Side-chain substitutions in a nanobody directed at a Wbl-type domain

The surface covered by the binder combined acidic side chains with exposed hydrophobic ones, spread over helices, short strands and adjoining loops. It belonged to a 4Fe-4S Wbl-type domain-containing protein from Intrasporangiaceae. The binder was a 125-residue nanobody, numbered here sequentially along its chain. Every structure and outcome below was computed, and none was measured in a laboratory.

Target sequence: MGIGIDEFLEKRVRDDERLGREALAKMPTEDSRLLEASDGRVSATGWRILRDAALKREMIFSHDDYLELPADGRPPVVECVTCRELYPCQSLRIAVAVYADHPTYNPAWRPFEPDTRAD

Starting nanobody: QVQLQESGGGTVQPGGSLKLSCSAAPELTFSLKAMGWFRQAPGQEREFVAGIRRNGIITYYADSVKGRFTISRDNAMNAVYLQMNSVKAEDTAVYYCAASKDRYPLKSPGEVDYWGQGTQVTVSS

Computed backbone of the complex, before any changes:
């Protein structure tokens, strides 16, 4: 009955977008970080938060679910449209794990360990 | 309340082209897993035409339109399009935009959560 990994990520991204906007609203006008931003580089904490949030939003769609209905009678499976792994794929799991401290994070979403296939 | 809004219907000659558009209400952008088109000729059931997943990559077509129709999706505009090429008399119907919150392919009317009002396409000489 819990929320899906995509809904969880979207909600966390909304939280981060709010924080990023609040951080930008508090930026001192004479700050050297502001001058670097006007120089075409974005190094302020608020801009970093917003750019990271945009990446995570993109990952929701690019690693979205897809219901595979095998012709040979195998049970249907839900896969990542891009990776063709079982959904949620490792890439989406990694992106979501940055929010693993959130109380509604589902431990079943934990990324696979890199050496689980060593042997 | 209007959830899906079609446009672009009209009269077209056999062999011609027409493009249908459907816009979804902004609050539905994340929750709609699939969008697509159905059509209904007089006296017939609504039949599947084409569908597209939220990712914009996975598409489905009825056999009767494969190679002639192309579905596409623009999530920034919250819209789906049906490019109809090489149209035939049997393509005459009311075309309905459809959307689903379900992971299943959007291929039957029972899988549809939201319907548009319909737009008439008439193929005639």
């Amino acid at each position: 009955m819990g929320i899906g990994i995509d809904e969880f990520l979207e909600k966390r991204v909304r939280d981060d977008e709010r924080l990023g906007r609040e951080a930008l609203a508090k930026m001192p006008t004479e700050d050297s970080r502001l001058l670097e931003a006007s120089d075409g580089r974005v190094s302020a904490t608020g801009w970093r938060i917003l750019r990271d949030a945009a990446l995570k939003r993109e990952m929701i769609f690019s690693h979205d679910d897809y219901l595979e209905l095998p012709a040979d009678g195998r049970p249907p499976v839900v896969e990542c449209v891009t990776c063709r792994e079982l959904y949620p794929c490792q890439s989406l799991r990694i992106a979501v794990a940055v929010y693993a401290d959130h109380p509604t994070y589902n431990p079943a979403w934990r990324p696979f360990e890199p050496d689980t296939r060593a042997d | 309340q209007v959830q899906l809004q079609e446009s672009g219907g009209g009269t077209v000659q056999p062999g011609g082209s027409l493009k249908l558009s459907c816009s979804a209400a902004p609050e539905l952008t994340f929750s709609l897993k699939a969008m697509g088109w159905f059509r209904q000729a007089p006296g017939q059931e609504r039949e599947f035409v084409a569908g597209i997943r939220r990712n914009g990559i996975i598409t489905y077509y009825a056999d009767s339109v494969k190679g002639r129709f192309t579905i596409s999706r623009d999530n920034a505009m919250n819209a789906v399009y049906l490019q109809m090429n090489s149209v035939k008399a049997e393509d005459t119907a009311v075309y309905y935009c459809a959307a689903s919150k379900d992971r299943y392919p959007l291929k039957s009317p029972g899988e549809v959560d939201y319907w548009g009002q319909g737009t008439q396409v008439t193929v005639s000489s």

In the starting model, binder Lys33, Arg54 and Arg103 formed salt bridges with an acidic cluster on the target, made up of Asp6, Asp64 and Asp65. Binder Phe30 lay against the helical region, while CDR2 and CDR3 covered target Tyr66, Leu67, Val78 and Val81. Each trial was compared with the parent sequence, meaning the best design up to that point.

Trial 1. Arg103Tyr replaced a CDR3 residue that paired with target Asp65 and rested against Val78. The variant ranked level with the parent sequence. Tyrosine gave up the salt bridge but lay against target Leu67 and Val78, so added hydrophobic contact may have offset the lost charge pair.

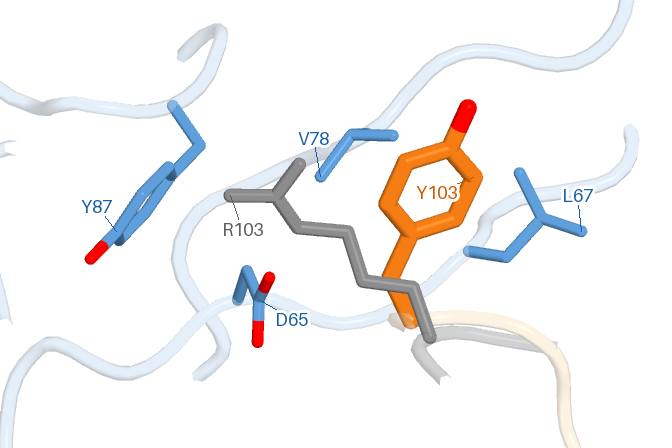
Arg103Tyr near target Asp65, Leu67 and Val78, with the old side chain in gray, the new one in orange and target residues in blue. These views use one predicted model apiece and draw its polar contacts as dashes; a bond that most other predictions lack is treated as absent in the text.

Trial 2. Pro105Tyr altered a CDR3 residue that only grazed target Leu67. Predicted binding was essentially unchanged. The tyrosine packed against Leu67 and hydrogen-bonded to its backbone, but binder Arg103 lost its hold on target Asp65 and Val78. Gains and losses probably cancelled.

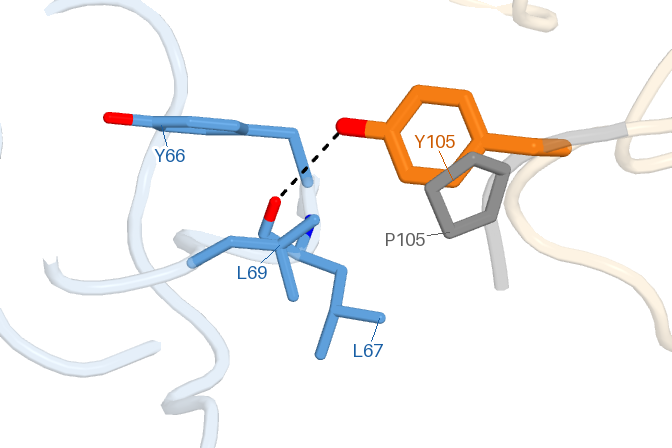
Pro105Tyr with target Tyr66, Leu67 and Leu69.

Trial 3. Ile58Ser shortened a CDR2 side chain that sat against target Tyr66 and Val81. The substitution was predicted to strengthen binding greatly, and this variant became the parent sequence. Serine scarcely reached Val81, but binder Arg53 now contacted both Tyr66 and Val81, and binder Lys33 met target Asp64. Removing the branched side chain may have let its neighbors settle closer.

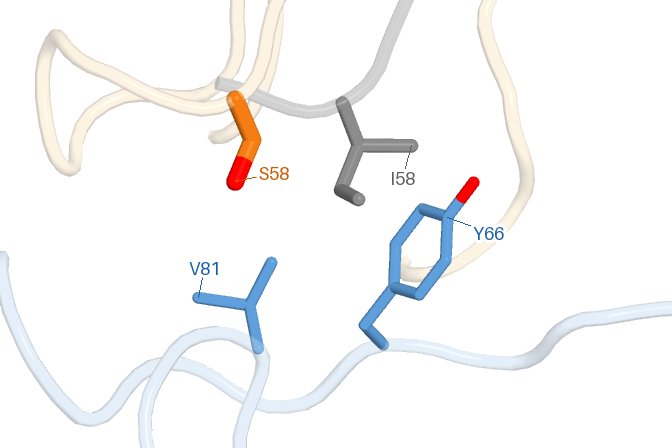
Ile58Ser beside target Tyr66 and Val81.

Trial 4. Ser58Gln was combined with Tyr104Val in CDR3. The serine had only brushed target Val81, and the tyrosine had leaned on target Leu67. The pair ranked better, and both substitutions were carried forward. In a shifted pose, Gln58 lay along target Tyr66 and Leu67 and hydrogen-bonded to the Leu67 backbone, while Val104 made little contact. Binder Arg53 traded its previous contacts for a salt bridge with target Asp65, and binder Asn55 bonded to the Asp65 backbone. These polar links plausibly secured CDR2 to the strand, although neither substitution was tested alone.

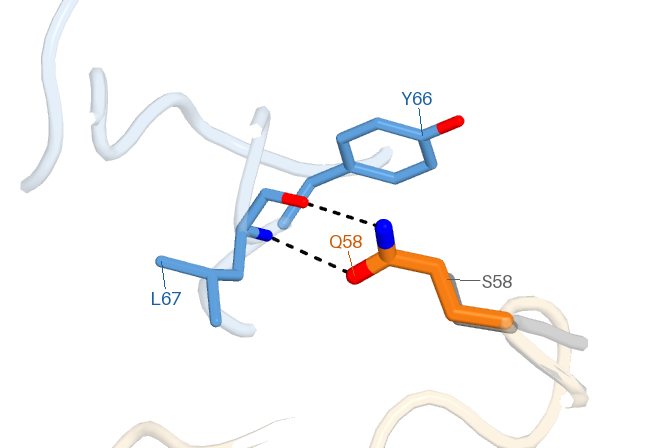
Ser58Gln with target Tyr66 and Leu67, the old binder laid onto the new pose.

Trial 5. Asn55Lys and Gln58Met changed the two CDR2 residues that hydrogen-bonded to the target backbone, at Asp65 and Leu67 respectively. The variant ranked far worse. No reliable pose emerged, so its contacts could not be read. Losing both amides may have freed the loop from the strand, but their separate effects were unknown.

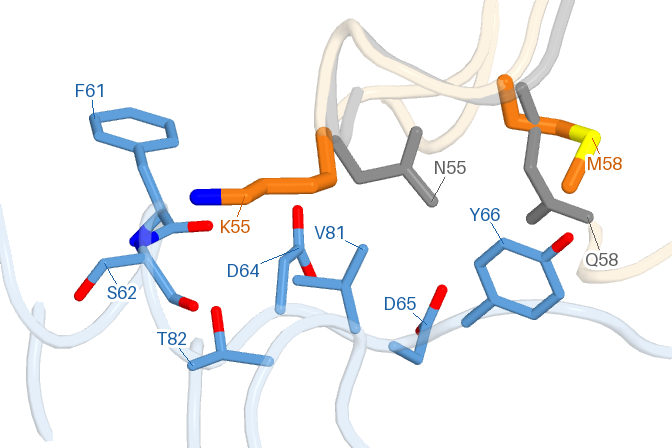
Asn55Lys and Gln58Met near target Asp64, Asp65, Tyr66 and Val81, the variant laid onto the earlier design's pose.

Trial 6. Arg103Tyr was paired with Asp113Ala, also in CDR3. Arg103 now touched target Asp65, Val78 and Tyr87 and retained its salt bridge, whereas Asp113 had no consistent target contact. Together they were predicted to strengthen binding and gave the new parent sequence. Tyr103 rested on Asp65 and Val78, binder Arg53 reached target Leu67, and Ala113 stayed clear of the interface. With Arg53 also pairing with Asp65, the charge at 103 may have been dispensable. Removing a carboxylate might also have suited this acidic target, so the gain could not be assigned to either substitution.

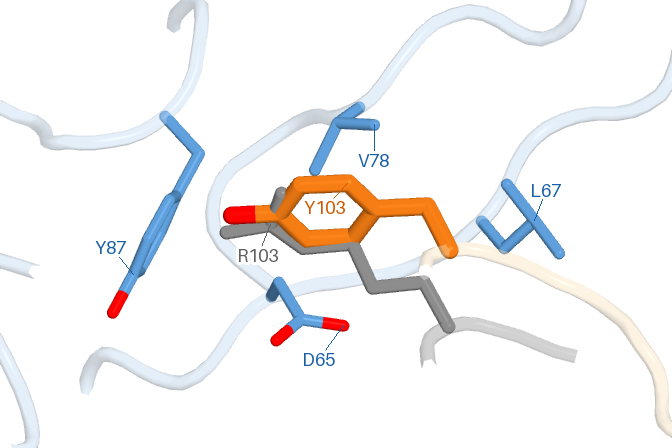
Arg103Tyr with target Asp65, Leu67, Val78 and Tyr87.

Trial 7. Pro105Glu placed an acidic side chain where proline lay against target Leu69. The ranking hardly moved, and the parent sequence was kept. Glutamate preserved the Leu69 contact and found no charged partner, suggesting that this site did not specifically require the proline ring.

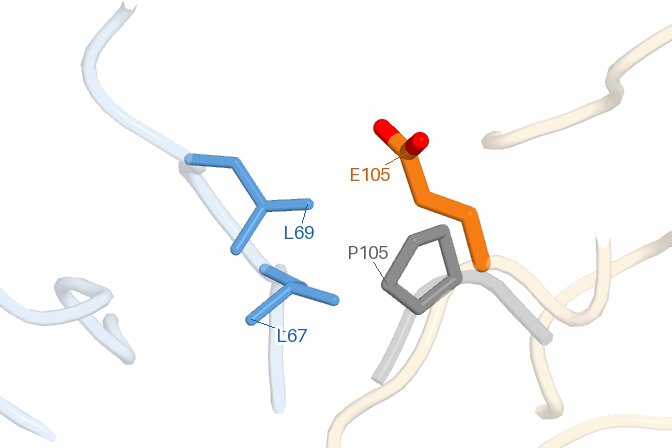
Pro105Glu beside target Leu67 and Leu69.

Trial 8. Pro105Glu was tried together with Gly110Glu. The proline touched target Leu69, while the glycine, further along CDR3, had no lasting contact. This variant ranked about the same as the parent sequence. Glu105 again met Leu69, and Glu110 remained unengaged. The tolerance of two extra carboxylates argued against overall charge as a simple explanation for trial 6.

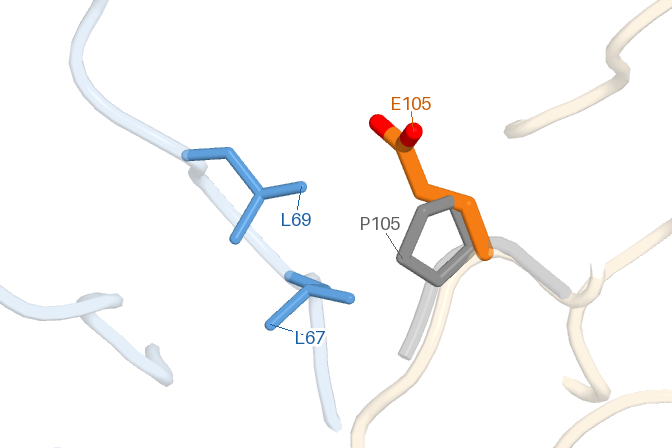
Pro105Glu, from the double substitution, with target Leu67 and Leu69.

Trial 9. Gln58Phe put an aromatic ring in place of the amide that lay along target Tyr66 and bonded to the Leu67 backbone. A large weakening of binding was predicted. The pose shifted, and phenylalanine contacted Tyr66 and Val81, as the original isoleucine had. Binder Asn55 lost its backbone bond, and binder Arg53 and Pro105 left target Leu67 and Leu69. Hydrophobic bulk apparently could not replace a well-placed hydrogen bond.

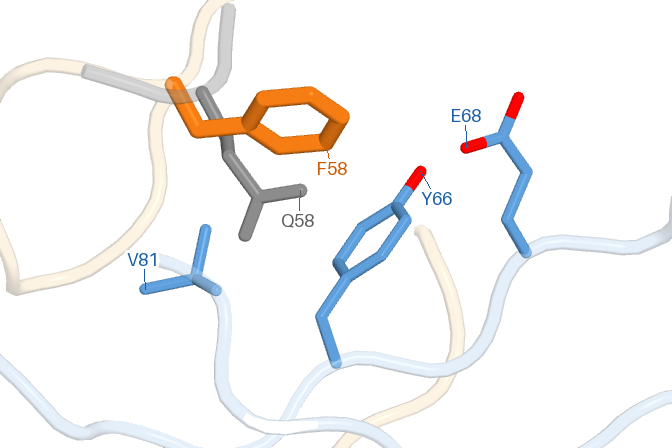
Gln58Phe with target Tyr66, Glu68 and Val81, the old binder laid onto the new pose.

Trial 10. Arg54Leu and Asn55Phe made two adjacent CDR2 positions hydrophobic. Arg54 had formed salt bridges with target Asp6, Asp64 and Asp65, and Asn55 had bonded to the Asp65 backbone and touched Val81. The design ranked far below the parent sequence and could not be placed with confidence. Neither new side chain could supply those polar interactions, a likely cause, though the two effects were not separated.

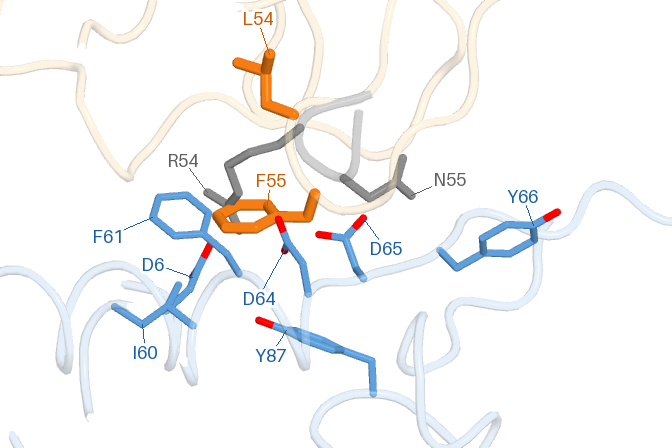
Arg54Leu and Asn55Phe near target Asp6, Phe61, Asp64 and Asp65, the variant laid onto the earlier design's pose.

Trial 11. Tyr103Arg and Val104Tyr restored two original CDR3 residues. Tyr103 had rested on target Asp65 and Val78, and Val104 had just reached Leu67. The double reversion was predicted to weaken binding sharply. Arg103 regained its salt bridge and kept Val78, while Tyr104 met target Pro76. These contacts did not explain so large a loss, although the bulky ring at 104 may have fitted the current pose poorly.

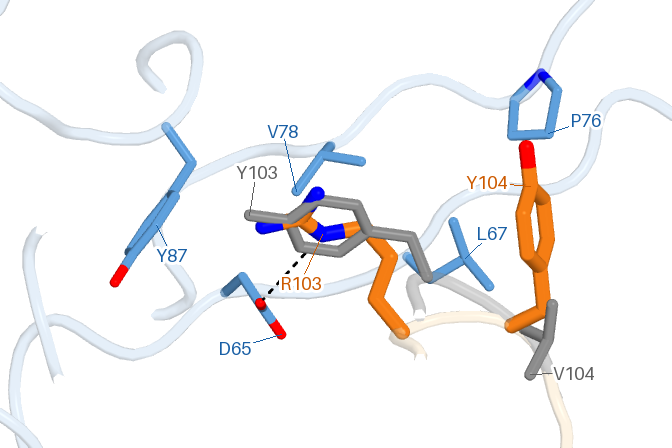
Tyr103Arg and Val104Tyr with target Asp65, Leu67, Pro76 and Val78.

Trial 12. Ile57Thr in CDR2 and Val104Ala in CDR3 trimmed side chains that lightly touched target Val81 and Leu67, respectively. The result ranked worse. Thr57 skimmed Tyr66 and Val81, and Ala104 still grazed Leu67. The contacts changed too little to reveal a cause, though either larger residue might have supported its own loop.

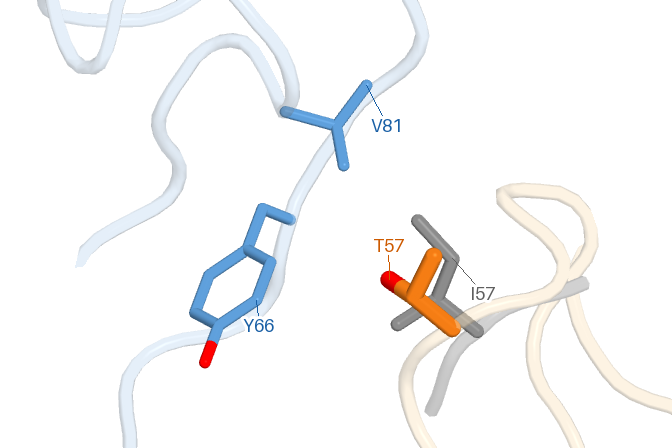
Ile57Thr beside target Tyr66 and Val81.

Trial 13. Ser31Asn in CDR1 accompanied Tyr60Arg in CDR2. The old residues made only marginal contact, with target Glu7 and Leu67 respectively. Weaker binding was predicted. Asn31 remained at the fringe of Glu7, and Arg60 brushed target Leu69 without forming a salt bridge. The interface offered no clear reason for the decline.

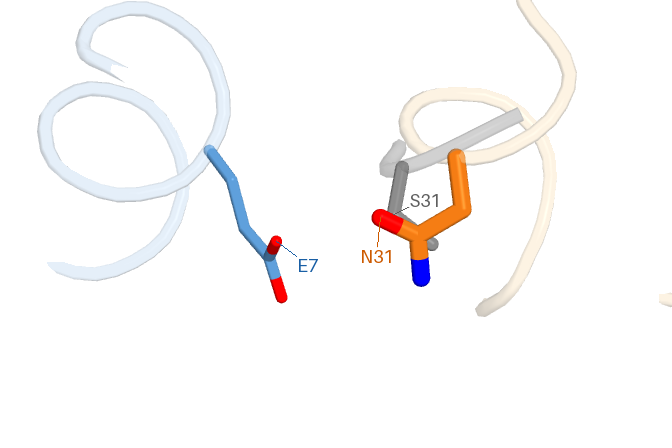
Ser31Asn next to target Glu7.

Trial 14. Gln58Asn was combined with Tyr103Arg. The glutamine had engaged target Tyr66 and Leu67, and the tyrosine Asp65 and Val78. The combination ranked much worse. The pose shifted, leaving Asn58 against target Val81 alone. Arg103 paired with Asp65 and made a backbone-to-backbone hydrogen bond with Leu67, but binder Arg53 lost its salt bridge and Asn55 its backbone bond. The new CDR3 contacts seemingly could not compensate for the disturbance in CDR2.

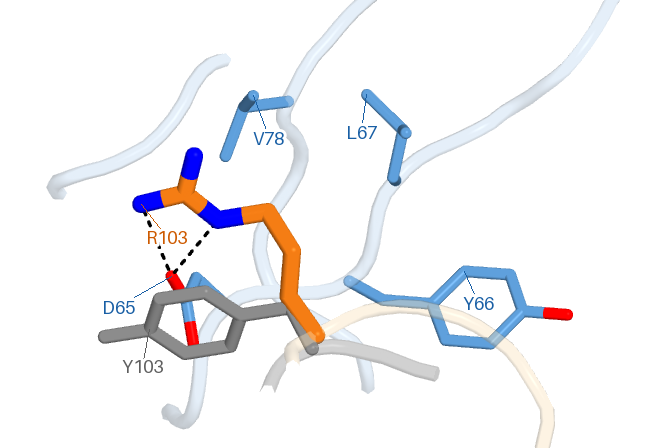
Tyr103Arg with target Asp65, Tyr66, Leu67 and Val78, the old binder laid onto the new pose.

Trial 15. Gln58Asn alone removed one methylene from the side chain that bonded to the target Leu67 backbone. This was predicted to weaken binding greatly. Again the pose shifted, Asn58 touched only Val81, and binder Asn55 lost its bond to target Asp65. The shorter amide probably could not span the gap to Leu67. This substitution was therefore enough to cause a large loss without the Tyr103Arg of trial 14.

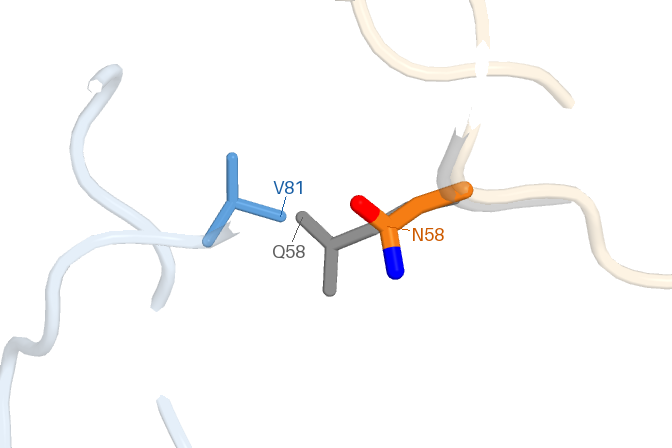
Gln58Asn beside target Val81, the old binder laid onto the new pose.

The best design was that of trial 6, which carried Ile58Gln, Arg103Tyr, Tyr104Val and Asp113Ala relative to the start. It ranked far better than the starting nanobody, and its interface was predicted with confidence.

Final nanobody: QVQLQESGGGTVQPGGSLKLSCSAAPELTFSLKAMGWFRQAPGQEREFVAGIRRNGIQTYYADSVKGRFTISRDNAMNAVYLQMNSVKAEDTAVYYCAASKDYVPLKSPGEVAYWGQGTQVTVSS

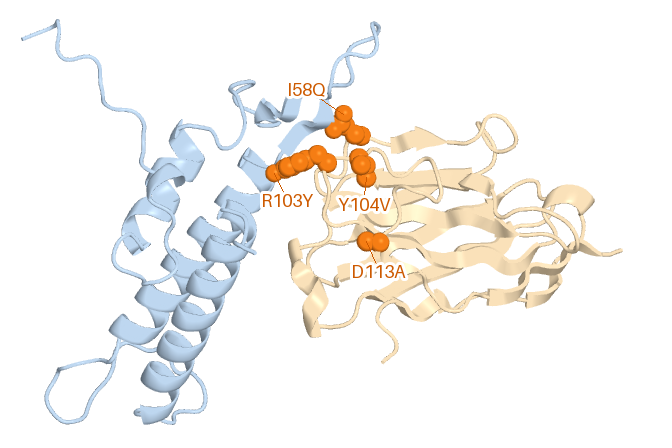
The final complex, with the target in pale blue, the binder in pale orange and side chains that differ from the start as orange spheres.

The predictions favored a binder that met the target's Asp6, Asp64 and Asp65 with basic side chains, supplied by Lys33, Arg53 and Arg54. They also favored amides that reached the backbone of the target strand: binder Asn55 at Asp65 and, most clearly, Gln58 at Leu67. Hydrophobic contacts flanked this polar center, with binder Phe30 on target Ile60 and Phe61, and binder Tyr103 on Val78. Tyr103 followed by Val104 was preferred to the original pair, while positions 105 and 110 tolerated glutamate without benefit. The changes to avoid, by these predictions, were a bulky hydrophobe or a shortened amide at 58, and paired substitutions that stripped CDR2 of its salt bridges or backbone hydrogen bonds.